# Mutations in an antibody Fv directed at pyridoxamine 5'-phosphate oxidase

The target is pyridoxamine 5'-phosphate oxidase from Eubacteriales, or possibly one domain of it.

Target sequence: MDKIIEFLEKNNIGILATSENDKPHGRPHHIHLIKDGKFYFTTANTKKAFAQLKGNPYVEFIVTTSDFVTVRLSGKIEFAKDLAEKQLVIDNAPLVAKGYKTADNPIFEVFYLQHGEAIYSNILSGKPDEVFSF

Starting Fv: VH: EVQLVQSGAEVKKPGASVKVSCKASGYTFTNYVIHWVRQAPGQGLEWIGGINPELGLAIYRRKFQGRVTMTADTSTSTVYMELSSLRSEDTAVYYCARVVDGVFDYWGQGTLVTVSS VL: DVQVTQSPSSLSASVGDRVTITCRSSQSLIGVSGEDELSWYLHKPGKAPQLLIYEASKRASGVPDRFSGSGSGTDFTLTISSLQPEDFATYYCMQSVETPYTFGQGTKVEIK

In silico complex, binder last:
């Protein structure tokens, strides 16, 4: 898992896959912070993605580099409920802070993956995919 | 018996292009990645890039980006490397190699490309 | 880019001698599954390179057991326990932990 975390710290922009009524949805998204075993994301509770996450909390976050190295991070998300955890993300993500201003903004939501599966693949290495549980 | 058989030696002028072929046999072509490595006279081995024949996706070392193209023809089990805008420093023996577990287990015999005015 | 540096650049030895070549990397070569992504190749003039060692210490198929690899992380060694006449060649280490794959500058082994 240390190499997966290192990769995602260097490559924190990817596609977040969600589902709605057995149909997949995807959009660009960011990991804003990796801390204490949690991969943190943000959203506004006015977006379709928020409703999808509430309806089905199972997601996959996919990052692929220009070298065709890919990490897929999957699992069940949880929403941060306390203000201190939301503030932690604000303090570590300047663009999030610019957009929402304060951690208690009523549309601001923080969610994270803490448990799941990570898959590392490199299609030019001649190696099989590597699977990690976390 | 795995074999990689490359096309014959080439002599080119500066500014021209060269296309080297590498025909694979003895294994399932689309299951393995092929990379290219060269050696200029008096120099060590230099990695150029590689191609995944199943997906047709390639990656190139930055110094060759924009001058090299790698392609695969699954109907003939052949990969190609084309290097354009040739310079005298591109004079080298060019090798294709099959990749397993991040290493080159089988190599072609090499193709000498000479660039001279 | 990951750089690998070999030592020595060349050496002369007699048949039967023990030969040691080192390879040092600018960063750790340990991959995501914990194996060292370091390989050794033998290259004779007019011939294709030949894989000797992969994952730092594993012998490729058909490679005589006088060839061995050791080391981990950043420091690696190729050993030829009893040099044979056919072993005169240039030896290269290569890292494959990340692209671009990079070779050491080579070690030429000459038989006295």
């Amino acid at each position: 898992m240390d190499k997966i975390i290192e990769f995602l710290e260097k490559n924190n922009i990817g596609i977040l896959a969600t589902s709605e009524n057995d149909k997949p949805h995807g959009r660009p998204h960011h990991i804003h912070l990796i801390k204490d075993g949690k991969f943190y994301f943000t959203t506004a509770n006015t977006k379709k993605a928020f409703a999808q996450l509430k309806g089905n909390p199972y997601v996959e976050f996919i990052v692929t580099t220009s070298d065709f190295v890919t990490v897929r991070l999957s699992g069940k998300i949880e929403f941060a409920k306390d203000l201190a955890e939301k503030q932690l993300v604000i303090d570590n993500a300047p663009l999030v802070a610019k957009g929402y201003k304060t951690a208690d903004n009523p549309i601001f939501e923080v969610f994270y993956l803490q448990h799941g599966e990570a898959i590392y693949s490199n299609i030019l290495s001649g190696k099989p995919d590597e699977v990690f549980s976390f | 018996e795995v074999q990689l058989v490359q096309s014959g030696a080439e002599v080119k002028k500066p500014g021209a292009s060269v296309k080297v072929s590498c025909k694979a046999s003895g294994y399932t072509f689309t299951n393995y990645v092929i990379h290219w490595v060269r050696q200029a006279p008096g120099q060590g081995l230099e990695w150029i890039g590689g191609i995944n024949p199943e997906l047709g996706l390639a990656i190139y070392r930055r110094k060759f980006q924009g001058r090299v193209t790698m392609t695969a023809d699954t109907s003939t089990s052949t990969v190609y490397m084309e290097l354009s805008s040739l310079r005298s420093e591109d004079t080298a023996v060019y090798y294709c190699a099959r990749v397993v577990d991040g290493v080159f287990d089988y190599w072609g015999q090499g193709t000498l490309v000479t660039v001279s005015s | 880019d990951v750089q690998v540096t070999q030592s020595p650049s060349s050496l002369s030895a007699s048949v039967g001698d023990r030969v040691t070549i080192t390879c040092r990397s600018s960063q750790s070569l340990i991959g995501v599954s914990g194996e060292d992504e370091l390989s050794w190749y033998l290259h004779k003039p007019g011939k294709a390179p030949q894989l000797l060692i992969y994952e730092a210490s594993k012998r490729a198929s058909g490679v005589p057991d006088r060839f061995s690899g050791s080391g981990s992380g950043t420091d690696f060694t190729l050993t030829i326990s009893s040099l044979q006449p056919e072993d005169f060649a240039t030896y290269y280490c290569m890292q494959s932990v990340e692209t671009p794959y990079t070779f050491g500058q080579g070690t030429k082994v000459e038989i006295k």

The site comprises the target loop from Ile123 to Pro128, flanking strand residues Tyr120, Glu130 and Phe132, the stretch from Ser66 to Phe68, and helical Lys3 and Ile4. Binder residues are labelled HC (heavy chain) or LC (light chain) and numbered sequentially along each chain; unlabelled residues belong to the target. All structures and changes in binding described here are computed rather than measured. Each variant is made from, and compared with, the best design so far, called the baseline.

## Valine in place of HC Ala58, proline in place of LC Thr99

Introducing these mutations lowers predicted affinity. In the baseline, HC Ala58 grazes Phe68 and Leu124, while LC Thr99 hydrogen-bonds to Asp67. Proline cannot donate such a bond, but the variant has no reliable modelled pose, and neither mutation can be singled out.

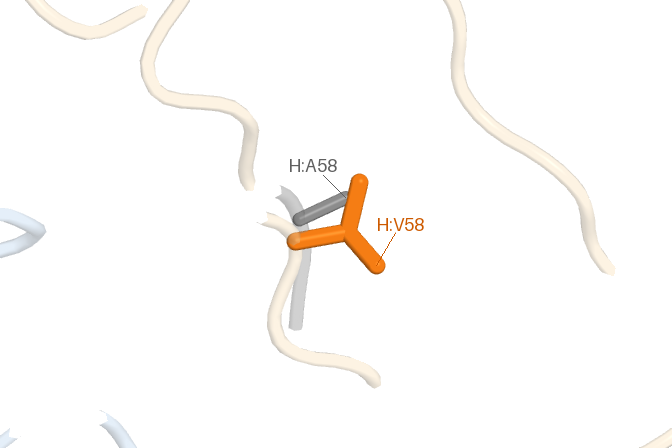
Valine in place of HC Ala58, with the old side chain gray and the new orange; target residues, otherwise blue, are too distant to appear. Each close-up shows one of several predicted models, with close polar atoms joined by dashes; the discussion ignores those that don't recur across predictions.

## Tyrosine in place of LC Val32

With tyrosine here, predicted association is disfavored relative to the baseline. The valine, in CDR-L1, rests against Lys3, Tyr120 and Phe132. An aromatic ring may fit that patch poorly, although the variant cannot be placed with confidence.

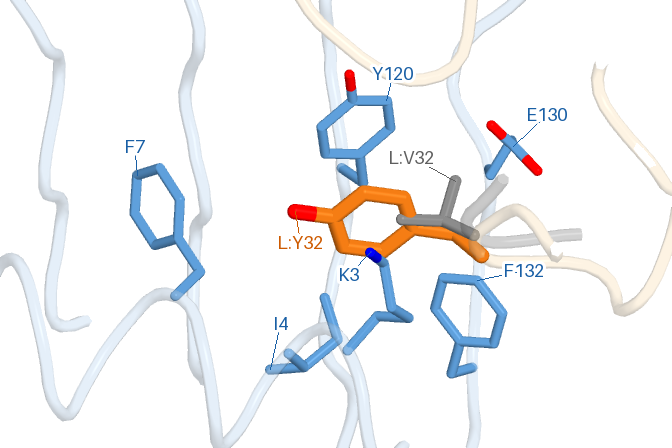
Tyrosine in place of LC Val32, near target Lys3, Tyr120 and Phe132.

## Tryptophan in place of LC Tyr101

By the model's reckoning, the tryptophan variant binds more strongly than the baseline. The CDR-L3 tyrosine only brushes Leu124 and Ser125, whereas tryptophan settles against Ser125, suggesting that its larger ring closes a gap. The mutation is carried forward.

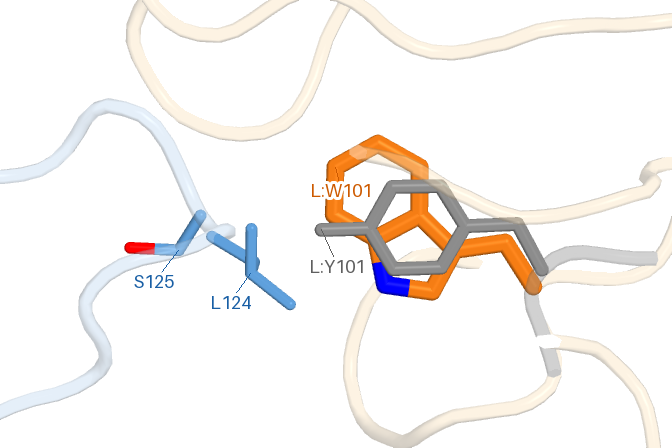
Tryptophan in place of LC Tyr101, with target Leu124 and Ser125.

## Arginine in place of LC Gly31

Predicted binding after this mutation is greatly reduced. The glycine makes only marginal contact with Lys3, and no dependable pose emerges with arginine. CDR-L1 may need glycine's small size or backbone freedom here.

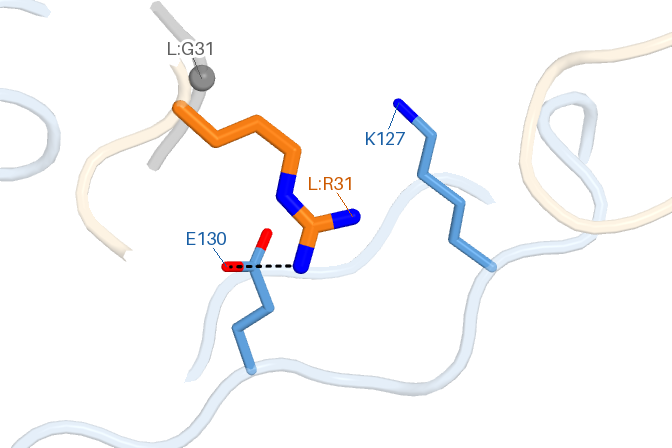
Arginine in place of LC Gly31, with target Lys127 and Glu130.

## Methionine in place of LC Val32

Introducing methionine leaves predicted affinity about unchanged. Valine contacts Lys3, Tyr120, Glu130 and Phe132 in the current baseline; methionine keeps the first two and exchanges the others for Ile4. The flexible side chain appears to make an even trade, and valine stays.

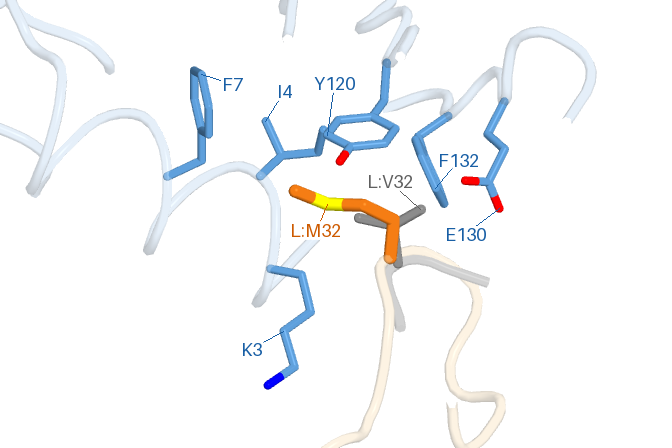
Methionine in place of LC Val32, near target Lys3, Ile4 and Tyr120.

## Phenylalanine in place of HC Ile59, proline in place of LC Trp101

For the binder carrying both mutations, predicted association is strongly disfavored. In the baseline, HC Ile59 lies against Asp67 and Leu124, and LC Trp101 against Ser125. Phenylalanine might crowd the interface or proline distort CDR-L3, but without a trustworthy pose the cause remains open.

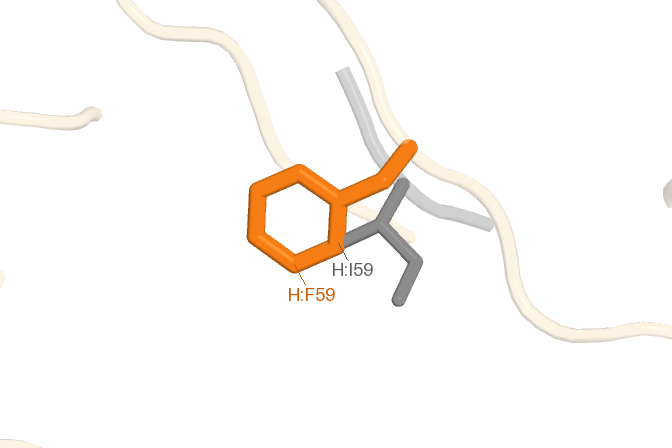
Phenylalanine in place of HC Ile59, with the old binder laid onto the new pose and no target residue near enough to draw.

## Tyrosine in place of HC Asp101

The model rates the tyrosine variant about as good a binder as the baseline. Both residues form a backbone-to-backbone hydrogen bond with Gly126, which may explain the tolerance of this CDR-H3 position. Tyrosine adds packing against Lys127 and Pro128 without evident benefit and is not retained.

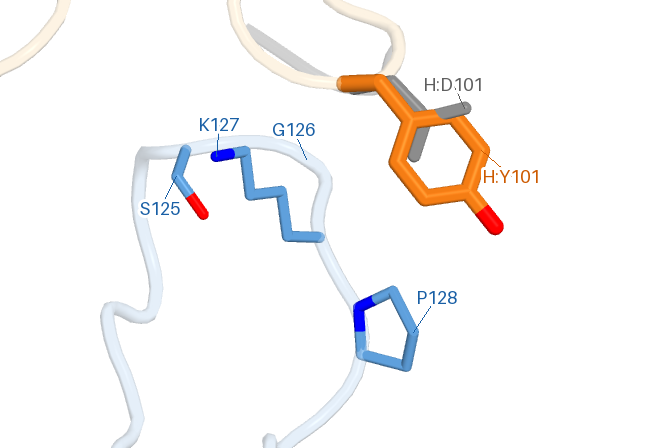
Tyrosine in place of HC Asp101, beside target Gly126, Lys127 and Pro128.

## Lysine in place of HC Leu55, isoleucine in place of HC Ala58

Binding after these CDR-H2 mutations is predicted to be reduced. Lysine preserves leucine's contact with Ile123, and isoleucine skims Phe68 and Leu124 where alanine skims only Phe68. HC Asn52 also loses its hydrogen bond to the Ile123 backbone, but these changes do not establish the cause.

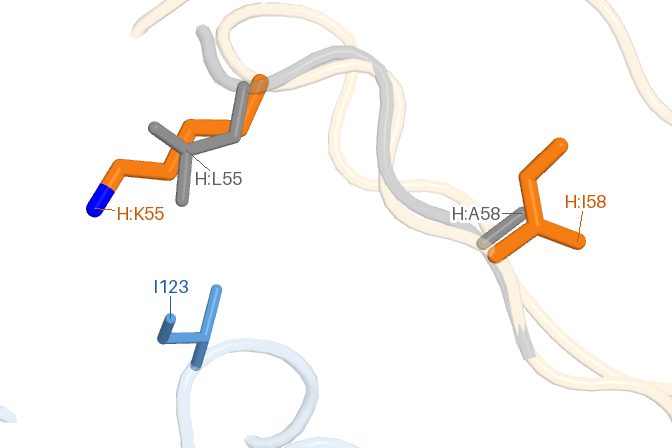
Lysine in place of HC Leu55 and isoleucine in place of HC Ala58, with target Ile123.

## Lysine in place of LC Ser33, aspartate in place of LC Val97

Introducing this pair raises predicted affinity. Serine's hydrogen bond to Glu130 gives way to a salt bridge and packing from lysine. In CDR-L3, where valine has no consistent target contact, aspartate forms a salt bridge with Lys3. Each new charge meets its opposite, which plausibly explains the gain, though their shares are unknown. Both enter the baseline.

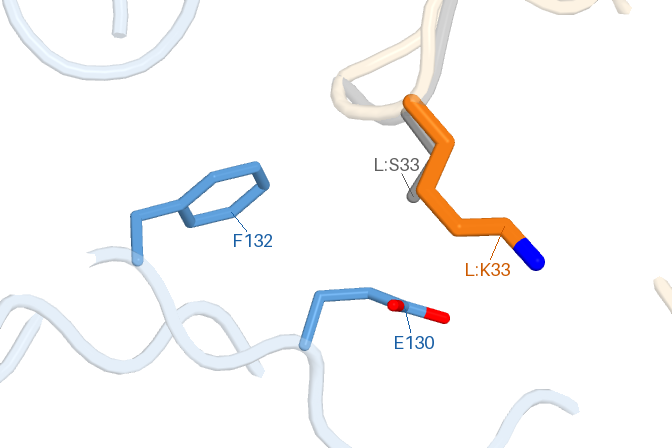
Lysine in place of LC Ser33, with target Glu130 and Phe132.

## Serine in place of HC Asn52

With serine here, predicted association is on par with the baseline. Asparagine's hydrogen bond to the Ile123 backbone is replaced by glancing contact with Ile123 and Leu124. HC Leu57 loses Ile123, while HC Ile59 gains Phe68. The bond seems dispensable or compensated, and the baseline stands.

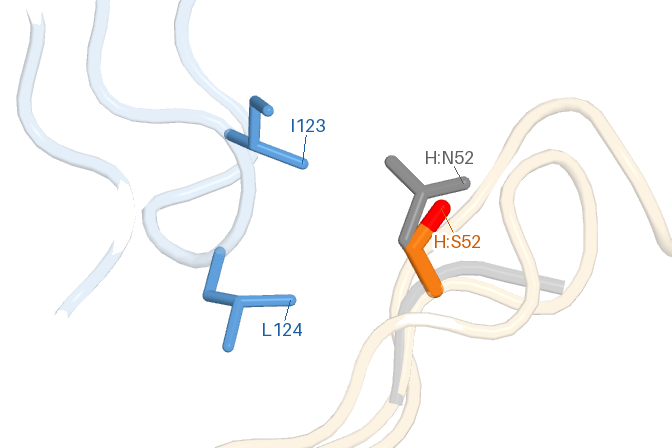
Serine in place of HC Asn52, with target Ile123 and Leu124.

## Tyrosine in place of HC Ile59, aspartate in place of LC Ile30

As modelled, this double variant is a weaker binder than the baseline. Tyrosine keeps the contacts with Asp67 and Leu124 and adds Ser66, aspartate preserves the backbone hydrogen bond to Lys3, and LC Thr99 gains a hydrogen bond to Asp67. These contacts do not explain the decline.

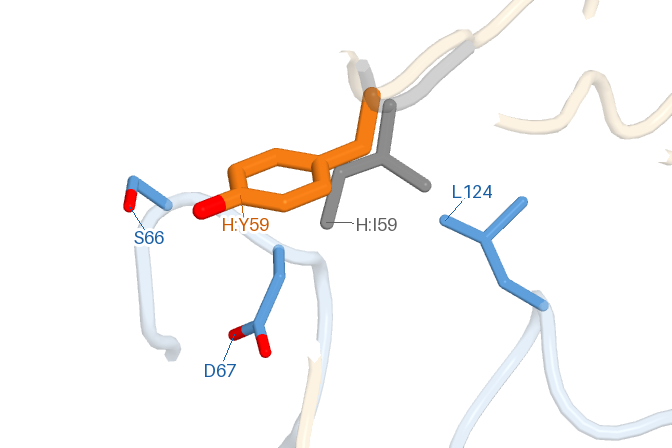
Tyrosine in place of HC Ile59, with target Ser66, Asp67 and Leu124.

## Leucine in place of HC Asn52

Predicted binding after this mutation is essentially unchanged. Leucine trades the hydrogen bond for nonpolar contact with Ile123, while HC Leu55 and HC Leu57 both lose that residue. Packing appears merely redistributed, and asparagine remains.

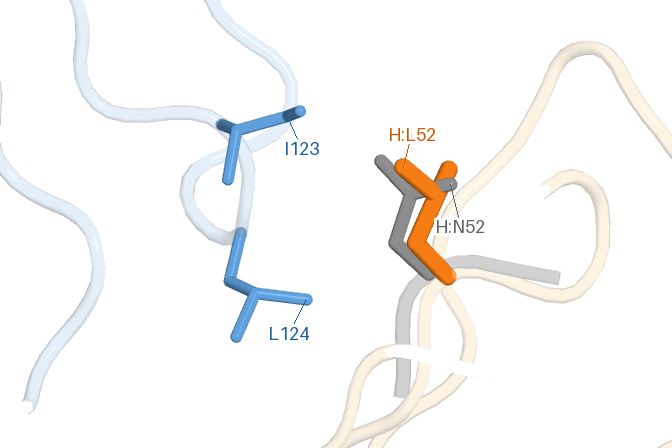
Leucine in place of HC Asn52, with target Ile123 and Leu124.

## Tyrosine in place of LC Val32, on the current baseline

Introducing tyrosine into this background lowers predicted affinity. It keeps Lys3 and Tyr120 and reaches Ile4, but gives up Glu130 and Phe132. Methionine makes the same exchange without penalty, so the ring's rigid bulk may be the difficulty. Neighboring LC Lys33 also loses its salt bridge to Glu130.

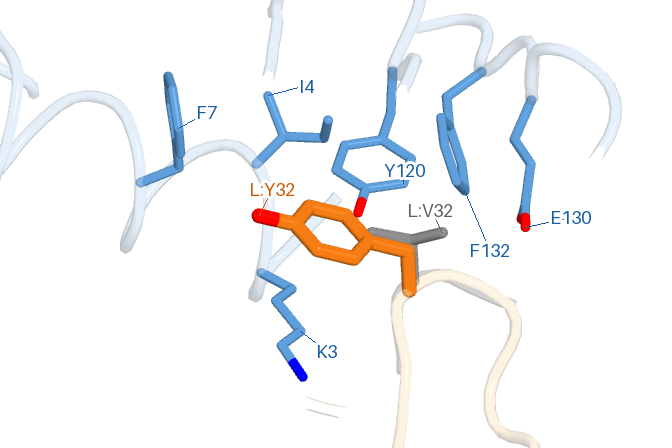
Tyrosine in place of LC Val32, near target Lys3, Ile4, Tyr120 and Glu130.

## Leucine in place of LC Val32

For the binder carrying leucine, predicted association is disfavored relative to the baseline. Leucine retains all of valine's partners and adds Ile4, so lost contacts are not the explanation. Perhaps the patch suits compact valine and accommodates flexible methionine more easily than a longer branched side chain.

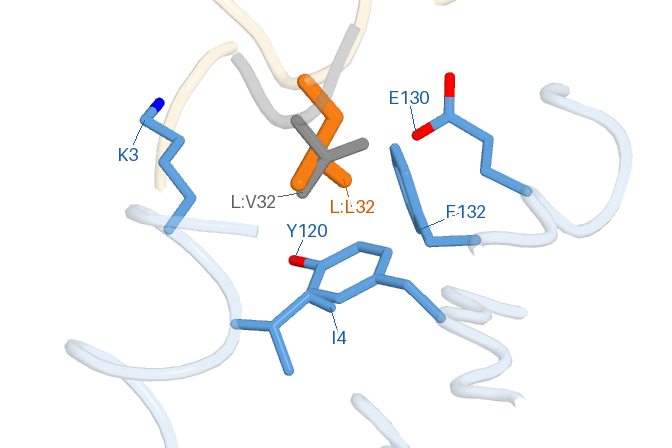
Leucine in place of LC Val32, near target Lys3, Ile4, Tyr120 and Phe132.

## Proline in place of HC Val33

By the model's reckoning, the proline variant is a stronger binder than the baseline. This CDR-H1 residue keeps its contact with Leu124 and adds Gly126. New packing also appears between HC His35 and Leu124, HC Asn52 and Ile123, and HC Ile59 and Phe68. Proline's constrained ring may seat the heavy chain more closely around the target loop, and it is carried forward.

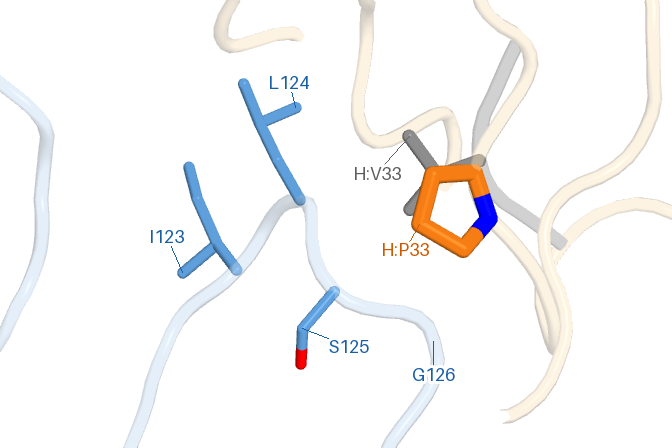
Proline in place of HC Val33, beside target Ile123 through Gly126.

## Leucine in place of HC Ile59, threonine in place of LC Trp101

Predicted binding after these mutations is about unchanged. Leucine keeps Asp67 and Leu124 but loses Phe68, threonine makes no lasting contact where tryptophan meets Ser125, and the salt bridge between LC Lys33 and Glu130 disappears. The contacts do not reveal why these losses are tolerated. Neither mutation is kept.

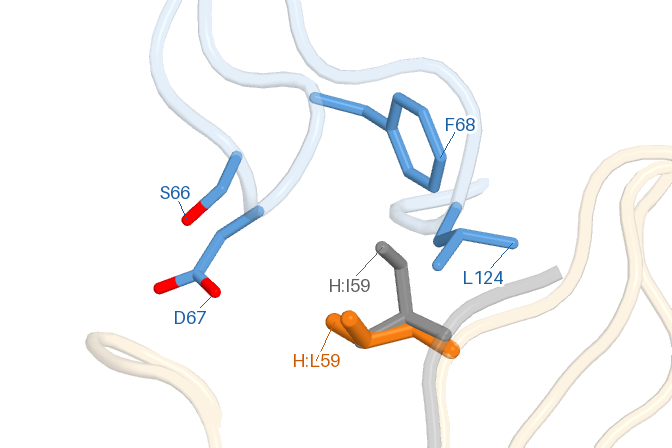
Leucine in place of HC Ile59, with target Asp67, Phe68 and Leu124.

## The resulting design and the target's preferences

The best design carries proline in place of HC Val33, lysine in place of LC Ser33, aspartate in place of LC Val97 and tryptophan in place of LC Tyr101. It is predicted to bind far better than the starting Fv, and its interface is modelled with confidence.

Final Fv: VH: EVQLVQSGAEVKKPGASVKVSCKASGYTFTNYPIHWVRQAPGQGLEWIGGINPELGLAIYRRKFQGRVTMTADTSTSTVYMELSSLRSEDTAVYYCARVVDGVFDYWGQGTLVTVSS VL: DVQVTQSPSSLSASVGDRVTITCRSSQSLIGVKGEDELSWYLHKPGKAPQLLIYEASKRASGVPDRFSGSGSGTDFTLTISSLQPEDFATYYCMQSDETPWTFGQGTKVEIK

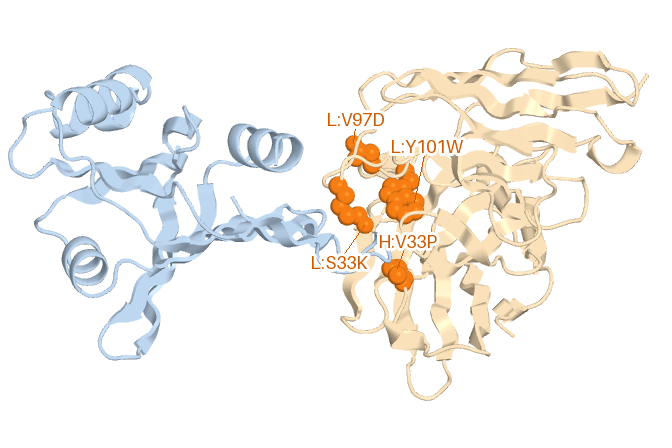
The whole final complex, with the target pale blue, the binder pale orange and the side chains that differ from the start as orange spheres.

The predictions favor a close fit around the target loop. HC Pro33, HC Leu55, HC Leu57 and HC Ile59 provide nonpolar surfaces for Ile123, Leu124 and nearby Phe68, while HC Val99 and LC Trp101 meet Ser125. Tryptophan is preferred to tyrosine at the latter position, though threonine is tolerated alongside HC Leu59. HC His35, HC Asn52 and the backbones of HC Asp101 and HC Gly102 hydrogen-bond to the loop's backbone, with some freedom of side chain at HC positions 52 and 101.

On the light chain, they favor complementary charges: LC Lys33 opposite Glu130, LC Asp97 opposite Lys3, and LC Glu35 and LC Glu37 opposite Lys127. They also favor keeping LC Gly31 and LC Val32, avoiding arginine at the former and tyrosine or leucine at the latter. Larger residues at HC position 58, aromatics at HC position 59 and prolines in CDR-L3 warrant caution, as do HC Lys55 and LC Asp30, although each appears only in double variants.